# Interface mutations in a minibinder against a HIT-like protein

## The target and its site

The target was a HIT-like protein, a member of the histidine triad family. The site combined a short helix, the loop following it, and a neighbouring strand and loops.

Target sequence: MHNNTYDNNNVFARIIRGELNTQKIYEDENVLAFNDISPSAPVHILVVPKKIGYISFHDFLEKASSKEISIFFKTIQKIASLKELDKNGYRLVTNIGSDALQEIFHFHVHILAGKSLGPILT

Starting binder, 69 residues: MDEKIYEKFKESFLSRIKQKGGEVKKEELSEIFFAAFKELVAKGLIENDYASFKKILKRFREDVRKALQ

Predicted starting complex, target first:
Amino acid sequence: MHNNTYDNNNVFARIIRGELNTQKIYEDENVLAFNDISPSAPVHILVVPKKIGYISFHDFLEKASSKEISIFFKTIQKIASLKELDKNGYRLVTNIGSDALQEIFHFHVHILAGKSLGPILT
Amino acid sequence: MDEKIYEKFKESFLSRIKQKGGEVKKEELSEIFFAAFKELVAKGLIENDYASFKKILKRFREDVRKALQ
Repeated sequence: MHNNTYDNNNVFARIIRGELNTQKIYEDENVLAFNDISPSAPVHILVVPKKIGYISFHDFLEKASSKEISIFFKTIQKIASLKELDKNGYRLVTNIGSDALQEIFHFHVHILAGKSLGPILT
Repeated sequence: MDEKIYEKFKESFLSRIKQKGGEVKKEELSEIFFAAFKELVAKGLIENDYASFKKILKRFREDVRKALQ
């Protein structure tokens, strides 16, 4: 059973509101990206929509407008280009629910790059 | 060093639980946790950043897990 209620006090919501600092990579009106503090690769960026209320990929696609969805994913492409990740490649990961070990219930996408990343699962 | 800071965090957290009469809703625990964290920031003991927050949270989760064993 997925978490059905958005918690306004989750750590990413606090970062978005400026209550907790982070090393920001990119920010505009719609999207915030920052470095993961425990990186799994030389490049490990977290990308989040700034609008509060989206728990995961599942409800983001369910509730967000086509424009919001387009802006978010095009912004991921923009960030990857700015960091020159398209040259050697990168991996996008988003975890939904307990089997995927989702820990923070504010929709986010991981950008992983900077080395050979290995198989999807080990 | 982390032990002394973490102990001060626990003191603040437990004091805030006590102020509410000991019965705290799950939703209130997150606010109390963050308030205790911000108290340490205000005292200059830790930085107001995600890295510092997660170190405290990781230690707190380990203590809860051990207490349930």

Target V11, F12, I15, L20, F34 and I37 formed a hydrophobic patch, bordered by the polar residues N9, R14, E19 and N21. The binder faced it with helices 2 and 3 and their connecting loop. All structures and binding outcomes described here were predicted by computation, not measured. Each variant was built on and compared with the best design so far, called the template.

## Helix 3 and the connecting loop

The first mutation was Y to V at position 50. Binder Y50 lay against target V11, F12, I15, L20, F34 and I37, and shared a backbone hydrogen bond with target N21. The variant scored level with the template and was not adopted. Valine kept only the I15 contact and the hydrogen bond. The lost packing cost surprisingly little, perhaps because that bond and a small hydrophobic side chain sufficed to position the helix.

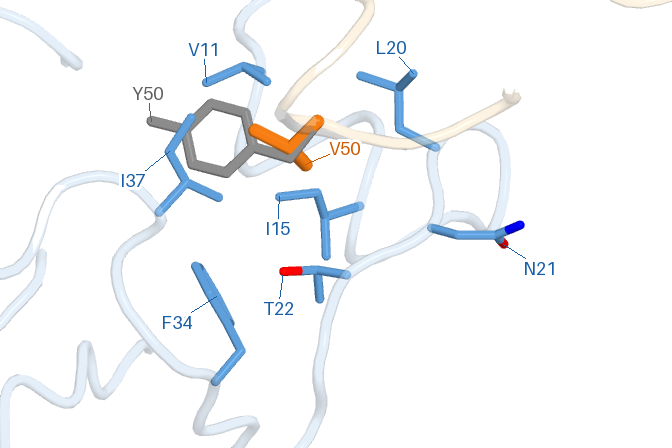
Y to V at position 50, with the old side chain in gray, the new one in orange, and target residues including V11, I15, N21 and I37 in blue. These views use one predicted model apiece and draw its polar contacts as dashes; the description keeps to bonds found in a majority of the models.

Two loop mutations followed together, N to F at position 48 and D to H at position 49. Binder N48 had hydrogen-bonded to the backbone of target E19 and, through its own backbone, to target N21, which binder D49 also touched. This pair scored far below the template. The binder could no longer be placed reliably. Loss of the asparagine's polar anchor may have unsettled the loop, although neither mutation was tested alone.

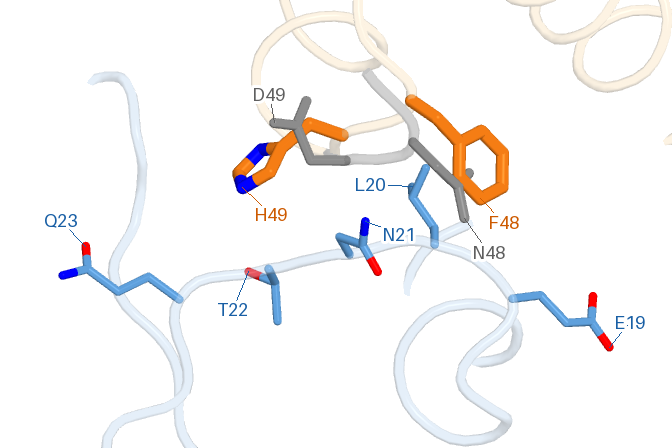
N to F at position 48 and D to H at position 49, beside target E19, L20, N21 and T22.

The next variant combined F to W at position 34 with N to H at position 48. Binder F34 had rested on target R14 and E19, while N48 bonded to target E19 and N21. Binding was predicted to weaken greatly, and no dependable bound arrangement emerged. Replacement of N48 was common to this variant and the previous one, making it a plausible cause, but the bulkier tryptophan could also have contributed.

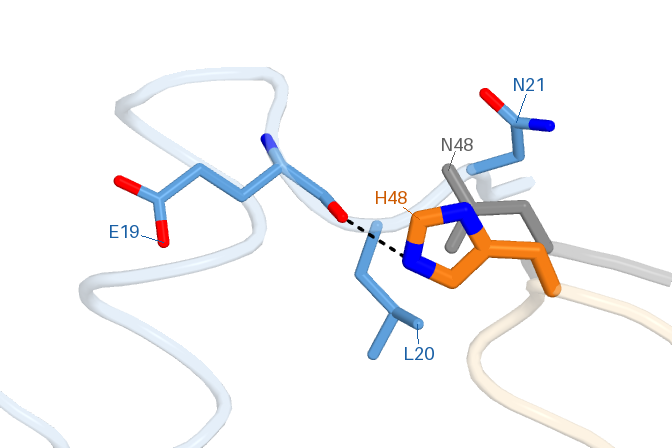
N to H at position 48, near target E19, L20 and N21.

On helix 3, K to M at position 54 replaced a lysine that touched target I37. The variant scored above the starting design and became the template. Methionine reached target V11 as well as I37. Elsewhere, binder F34 gained contact with target L20, and binder K38 lost its hydrogen bond to the backbone of target E19. Removing a positive charge beside the hydrophobic patch may have helped, as may the added packing.

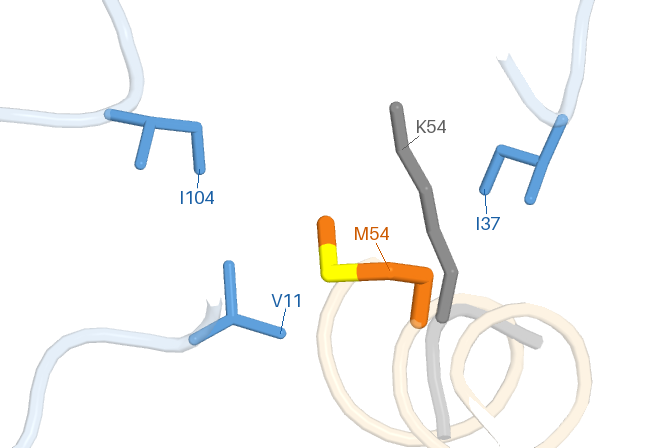
K to M at position 54, with target V11, I37 and I104.

Back in the loop, D to W at position 49 altered a residue lying against target N21. This mutation was predicted to weaken binding and was discarded. Tryptophan touched target N21 and T22, binder N48 and Y50 gained contacts with target L20 and T22 respectively, and binder K58 hydrogen-bonded to target S38. These gains did not explain the decline. Aspartate often stabilizes the start of a helix, and that role may have been lost.

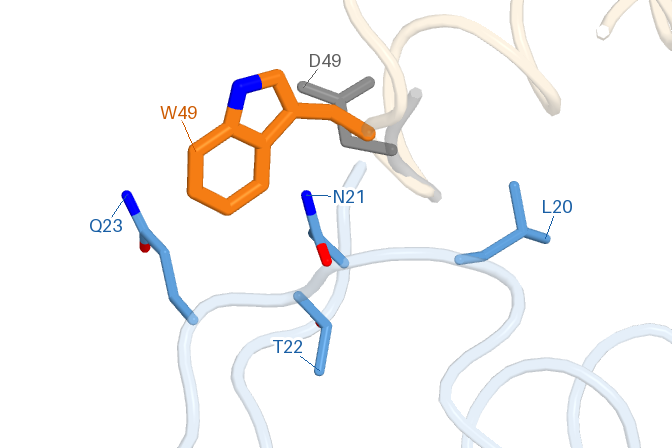
D to W at position 49, alongside target L20, N21, T22 and Q23.

M to E at position 54 put an acid in place of the methionine contacting target V11 and I37. Predicted binding was essentially unchanged, and the template kept methionine. Glutamate touched only target I37. This suggested that the earlier gain owed more to removing lysine than to reaching V11.

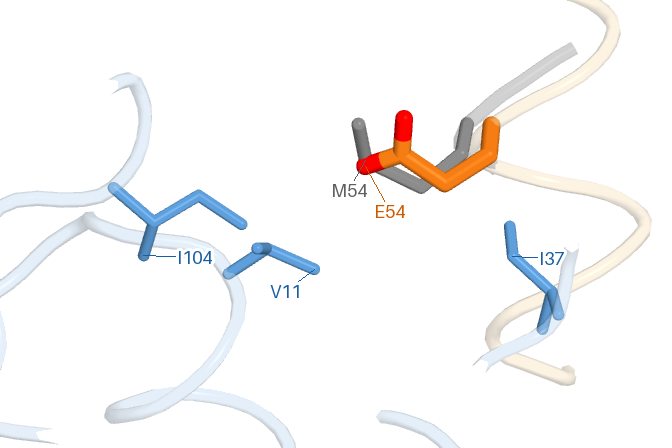
M to E at position 54, with target V11, I37 and I104.

## Helix 2 and the polar rim

S to V at position 30 changed a serine that only grazed target N9 and R14. The variant scored below the template. Valine made marginal contact with target D7, N9 and R14. A branched, nonpolar side chain probably suited these polar neighbours poorly, since it could not form hydrogen bonds.

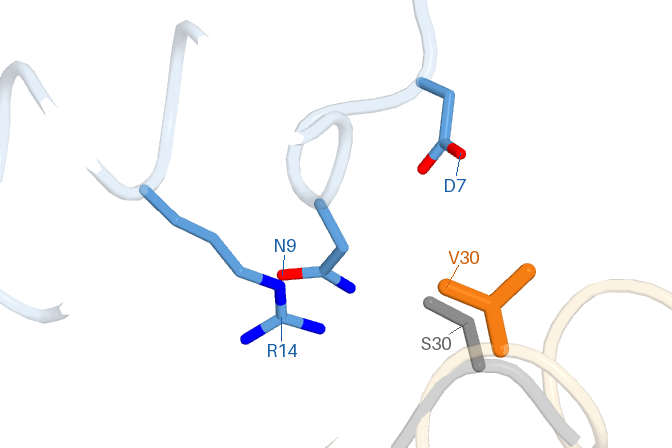
S to V at position 30, facing target D7, N9 and R14.

The same lightly contacting serine was then replaced through S to L at position 30. Leucine was also predicted to weaken binding. It settled against target N9, while the salt bridge between binder E31 and target R14 disappeared. Because leucine is well suited to helices, the shared problem with valine was more likely size or lost polarity than helix stability.

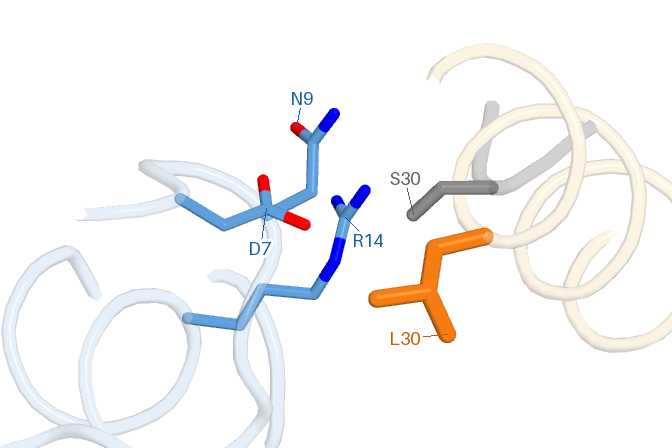
S to L at position 30, facing target D7, N9 and R14.

One turn earlier, E to T at position 27 affected a residue that just brushed target N9. The variant scored about the same as the template, which was retained. Threonine stayed equally peripheral, suggesting that the charge here contributed little.

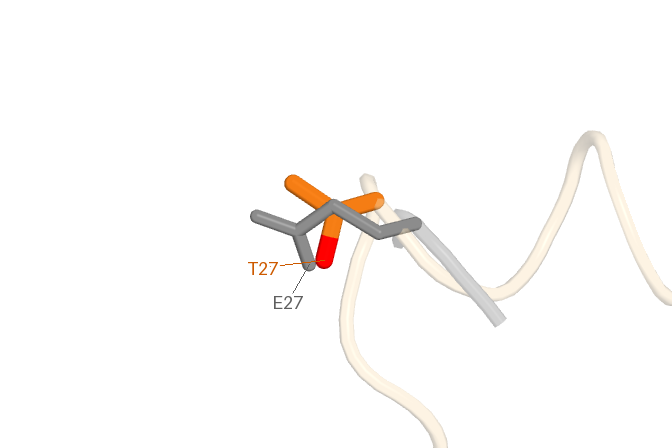
E to T at position 27, with no target residue close enough to be drawn.

S to R at position 30 was paired with R to F at position 61. The serine had skimmed target N9 and R14, and the arginine had skimmed target E103. Together they scored below the template. Binder R30 formed a salt bridge with target D7, whereas F61 found no lasting partner. The result was consistent with a preference for a small residue at position 30, though losing the positive charge near target E103 could also have mattered.

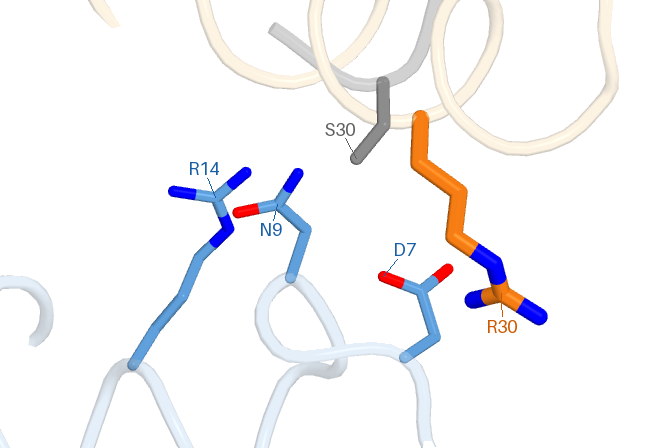
S to R at position 30, with target D7, N9 and R14.

## The hydrophobic patch and its surroundings

Another variant joined F to R at position 37 with M to V at position 54. Binder F37 had covered target L20, and M54 had contacted target V11 and I37. A large weakening of binding was predicted, with the binder's placement left uncertain. Putting a charge against L20 was a likely cause, but the shorter, branched valine could not be excluded.

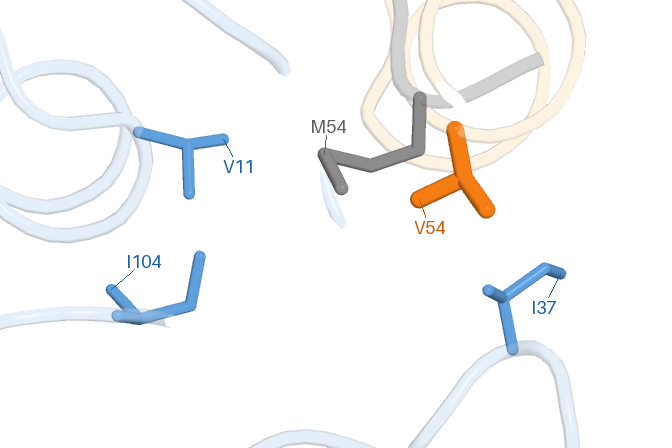
M to V at position 54, near target V11, I37 and I104.

Within helix 3, F to A at position 53 accompanied K to R at position 58. Binder F53 had lain against target V11 and L20, while K58 scarcely reached target S38. This variant scored above the template and replaced it, carrying M54 forward.

Binder R58 hydrogen-bonded to target S38 and formed a salt bridge with target E103, and A53 still touched target L20. Binder S30 gained a hydrogen bond to target D7, Y50 reached target T22, and binder F34 exchanged its contact with target E19 for one with V11. The salt bridge from binder E31 to target R14 was lost. Arginine's long reach and broad charged group plausibly helped, and alanine may have let the helices resettle, but their contributions were not separated.

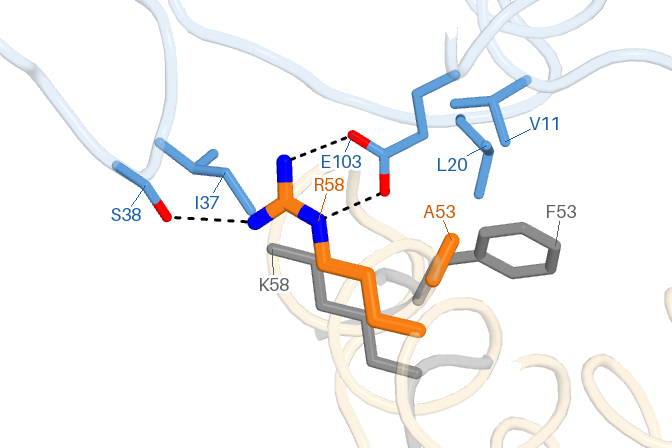
F to A at position 53 and K to R at position 58, with target V11, L20, I37, S38 and E103.

## Positions across the three helices

On helix 1, K to R at position 10 changed a residue with no persistent target contact. Predicted binding held steady, and the mutation was not kept. Arginine likewise did not engage the target, as expected for a conservative exchange away from the site.

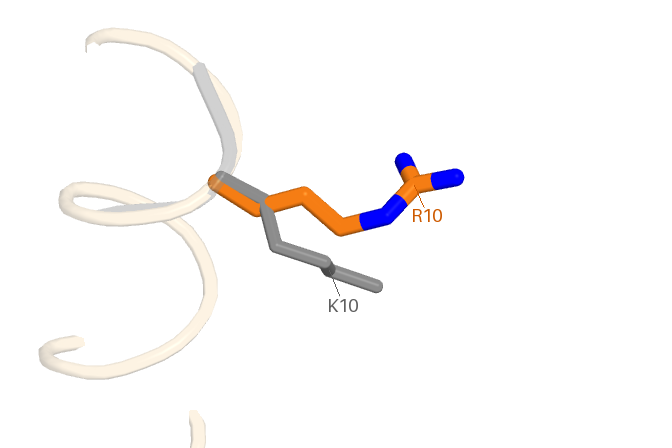
K to R at position 10, with no target residue within drawing distance.

K to M at position 10 was then combined with M to R at position 54. Binder K10 lay off the interface, whereas M54 now touched target V11, I37, E103 and I104. The variant scored far below the template. Binder M10 made no stable contact, and R54 kept target I37 and I104, lost V11 and formed a salt bridge with E103. Binder R58 lost its bond to target S38, and Y50 lost target T22. Position 54 was the likelier source, possibly because a second arginine competed with R58 for E103, although an effect of M10 remained possible.

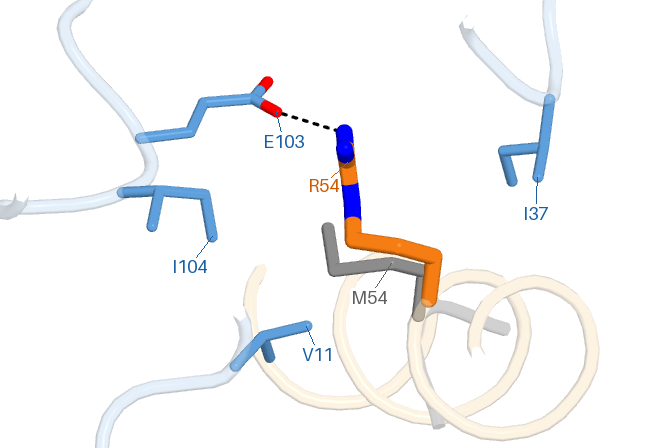
M to R at position 54, among target V11, I37, E103 and I104.

E to S at position 27 shortened a side chain that had no consistent target partner in this template. The two designs scored alike, so glutamate stayed. Serine also made no sustained contact, again suggesting a tolerant position.

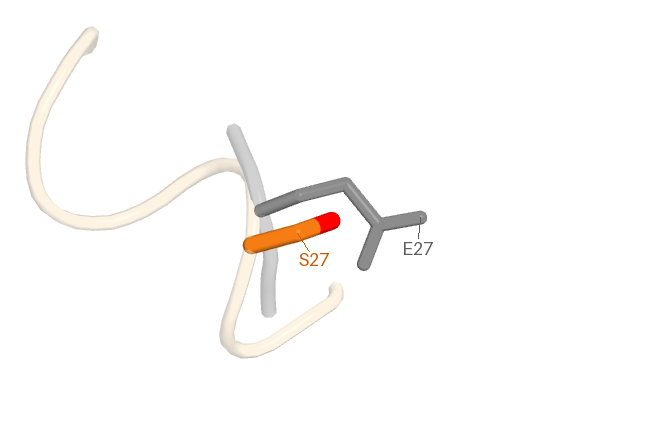
E to S at position 27, with no target residue near enough to show.

Y to D at position 50 was introduced with A to W at position 51. Binder Y50 had spanned target V11, F12, I15, T22, F34 and I37 and bonded to the N21 backbone, while A51 lightly touched target I37. These mutations were predicted to weaken binding sharply, and no reliable complex was obtained. Since valine had been tolerated at position 50 in the starting design, a charge in the hydrophobic patch or crowding by tryptophan seemed likelier causes than loss of the ring.

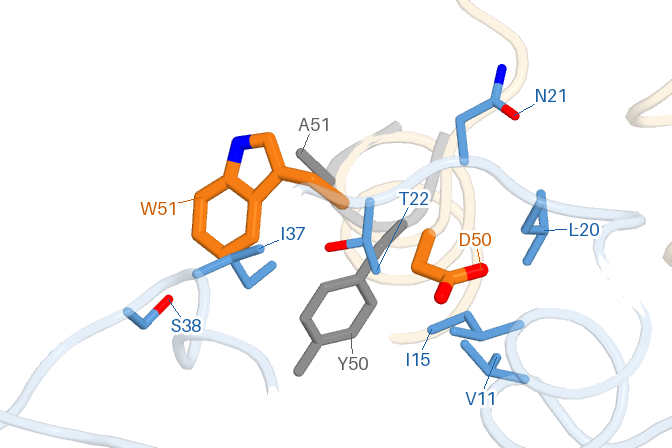
Y to D at position 50 and A to W at position 51, laid onto the template's pose beside target V11, I15, L20, N21 and I37.

## What the target wants from a binder

The best design carried F to A at position 53, K to M at position 54 and K to R at position 58. It scored far above the starting design, and its interface was predicted with confidence.

Final sequence: MDEKIYEKFKESFLSRIKQKGGEVKKEELSEIFFAAFKELVAKGLIENDYASAMKILRRFREDVRKALQ

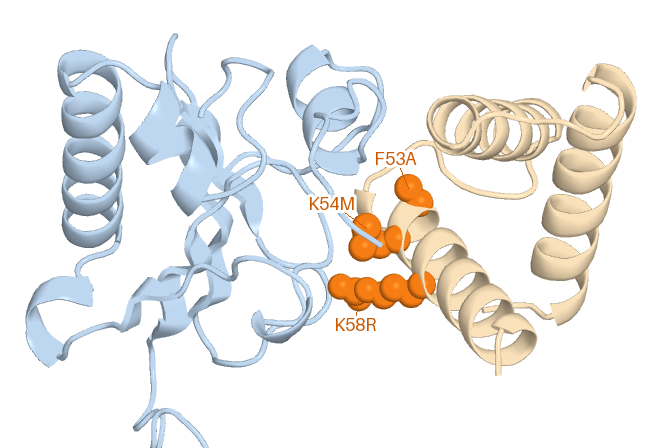
The whole final complex, with the target in pale blue, the binder in pale orange and the mutated side chains as orange spheres.

The predictions favored hydrophobic binder residues at positions 34, 37 and 50 over the patch around target V11, I15, L20 and I37, with either tyrosine or valine serving at 50. They favored keeping binder N48 and D49 against target E19 to N21, and a small, polar serine at position 30. Position 54 accepted methionine or glutamate, and alanine at 53 was favored jointly with an arginine at 58 that reached target S38 and E103. Positions 10 and 27 were indifferent to the single mutations tried.

The predictions disfavored positive charge at position 54, larger side chains at 30 and tryptophan at 49. On the evidence of paired mutations only, they also argued against replacing N48 or placing charges at 37 and 50. Additional contacts, even salt bridges, did not by themselves ensure stronger predicted binding.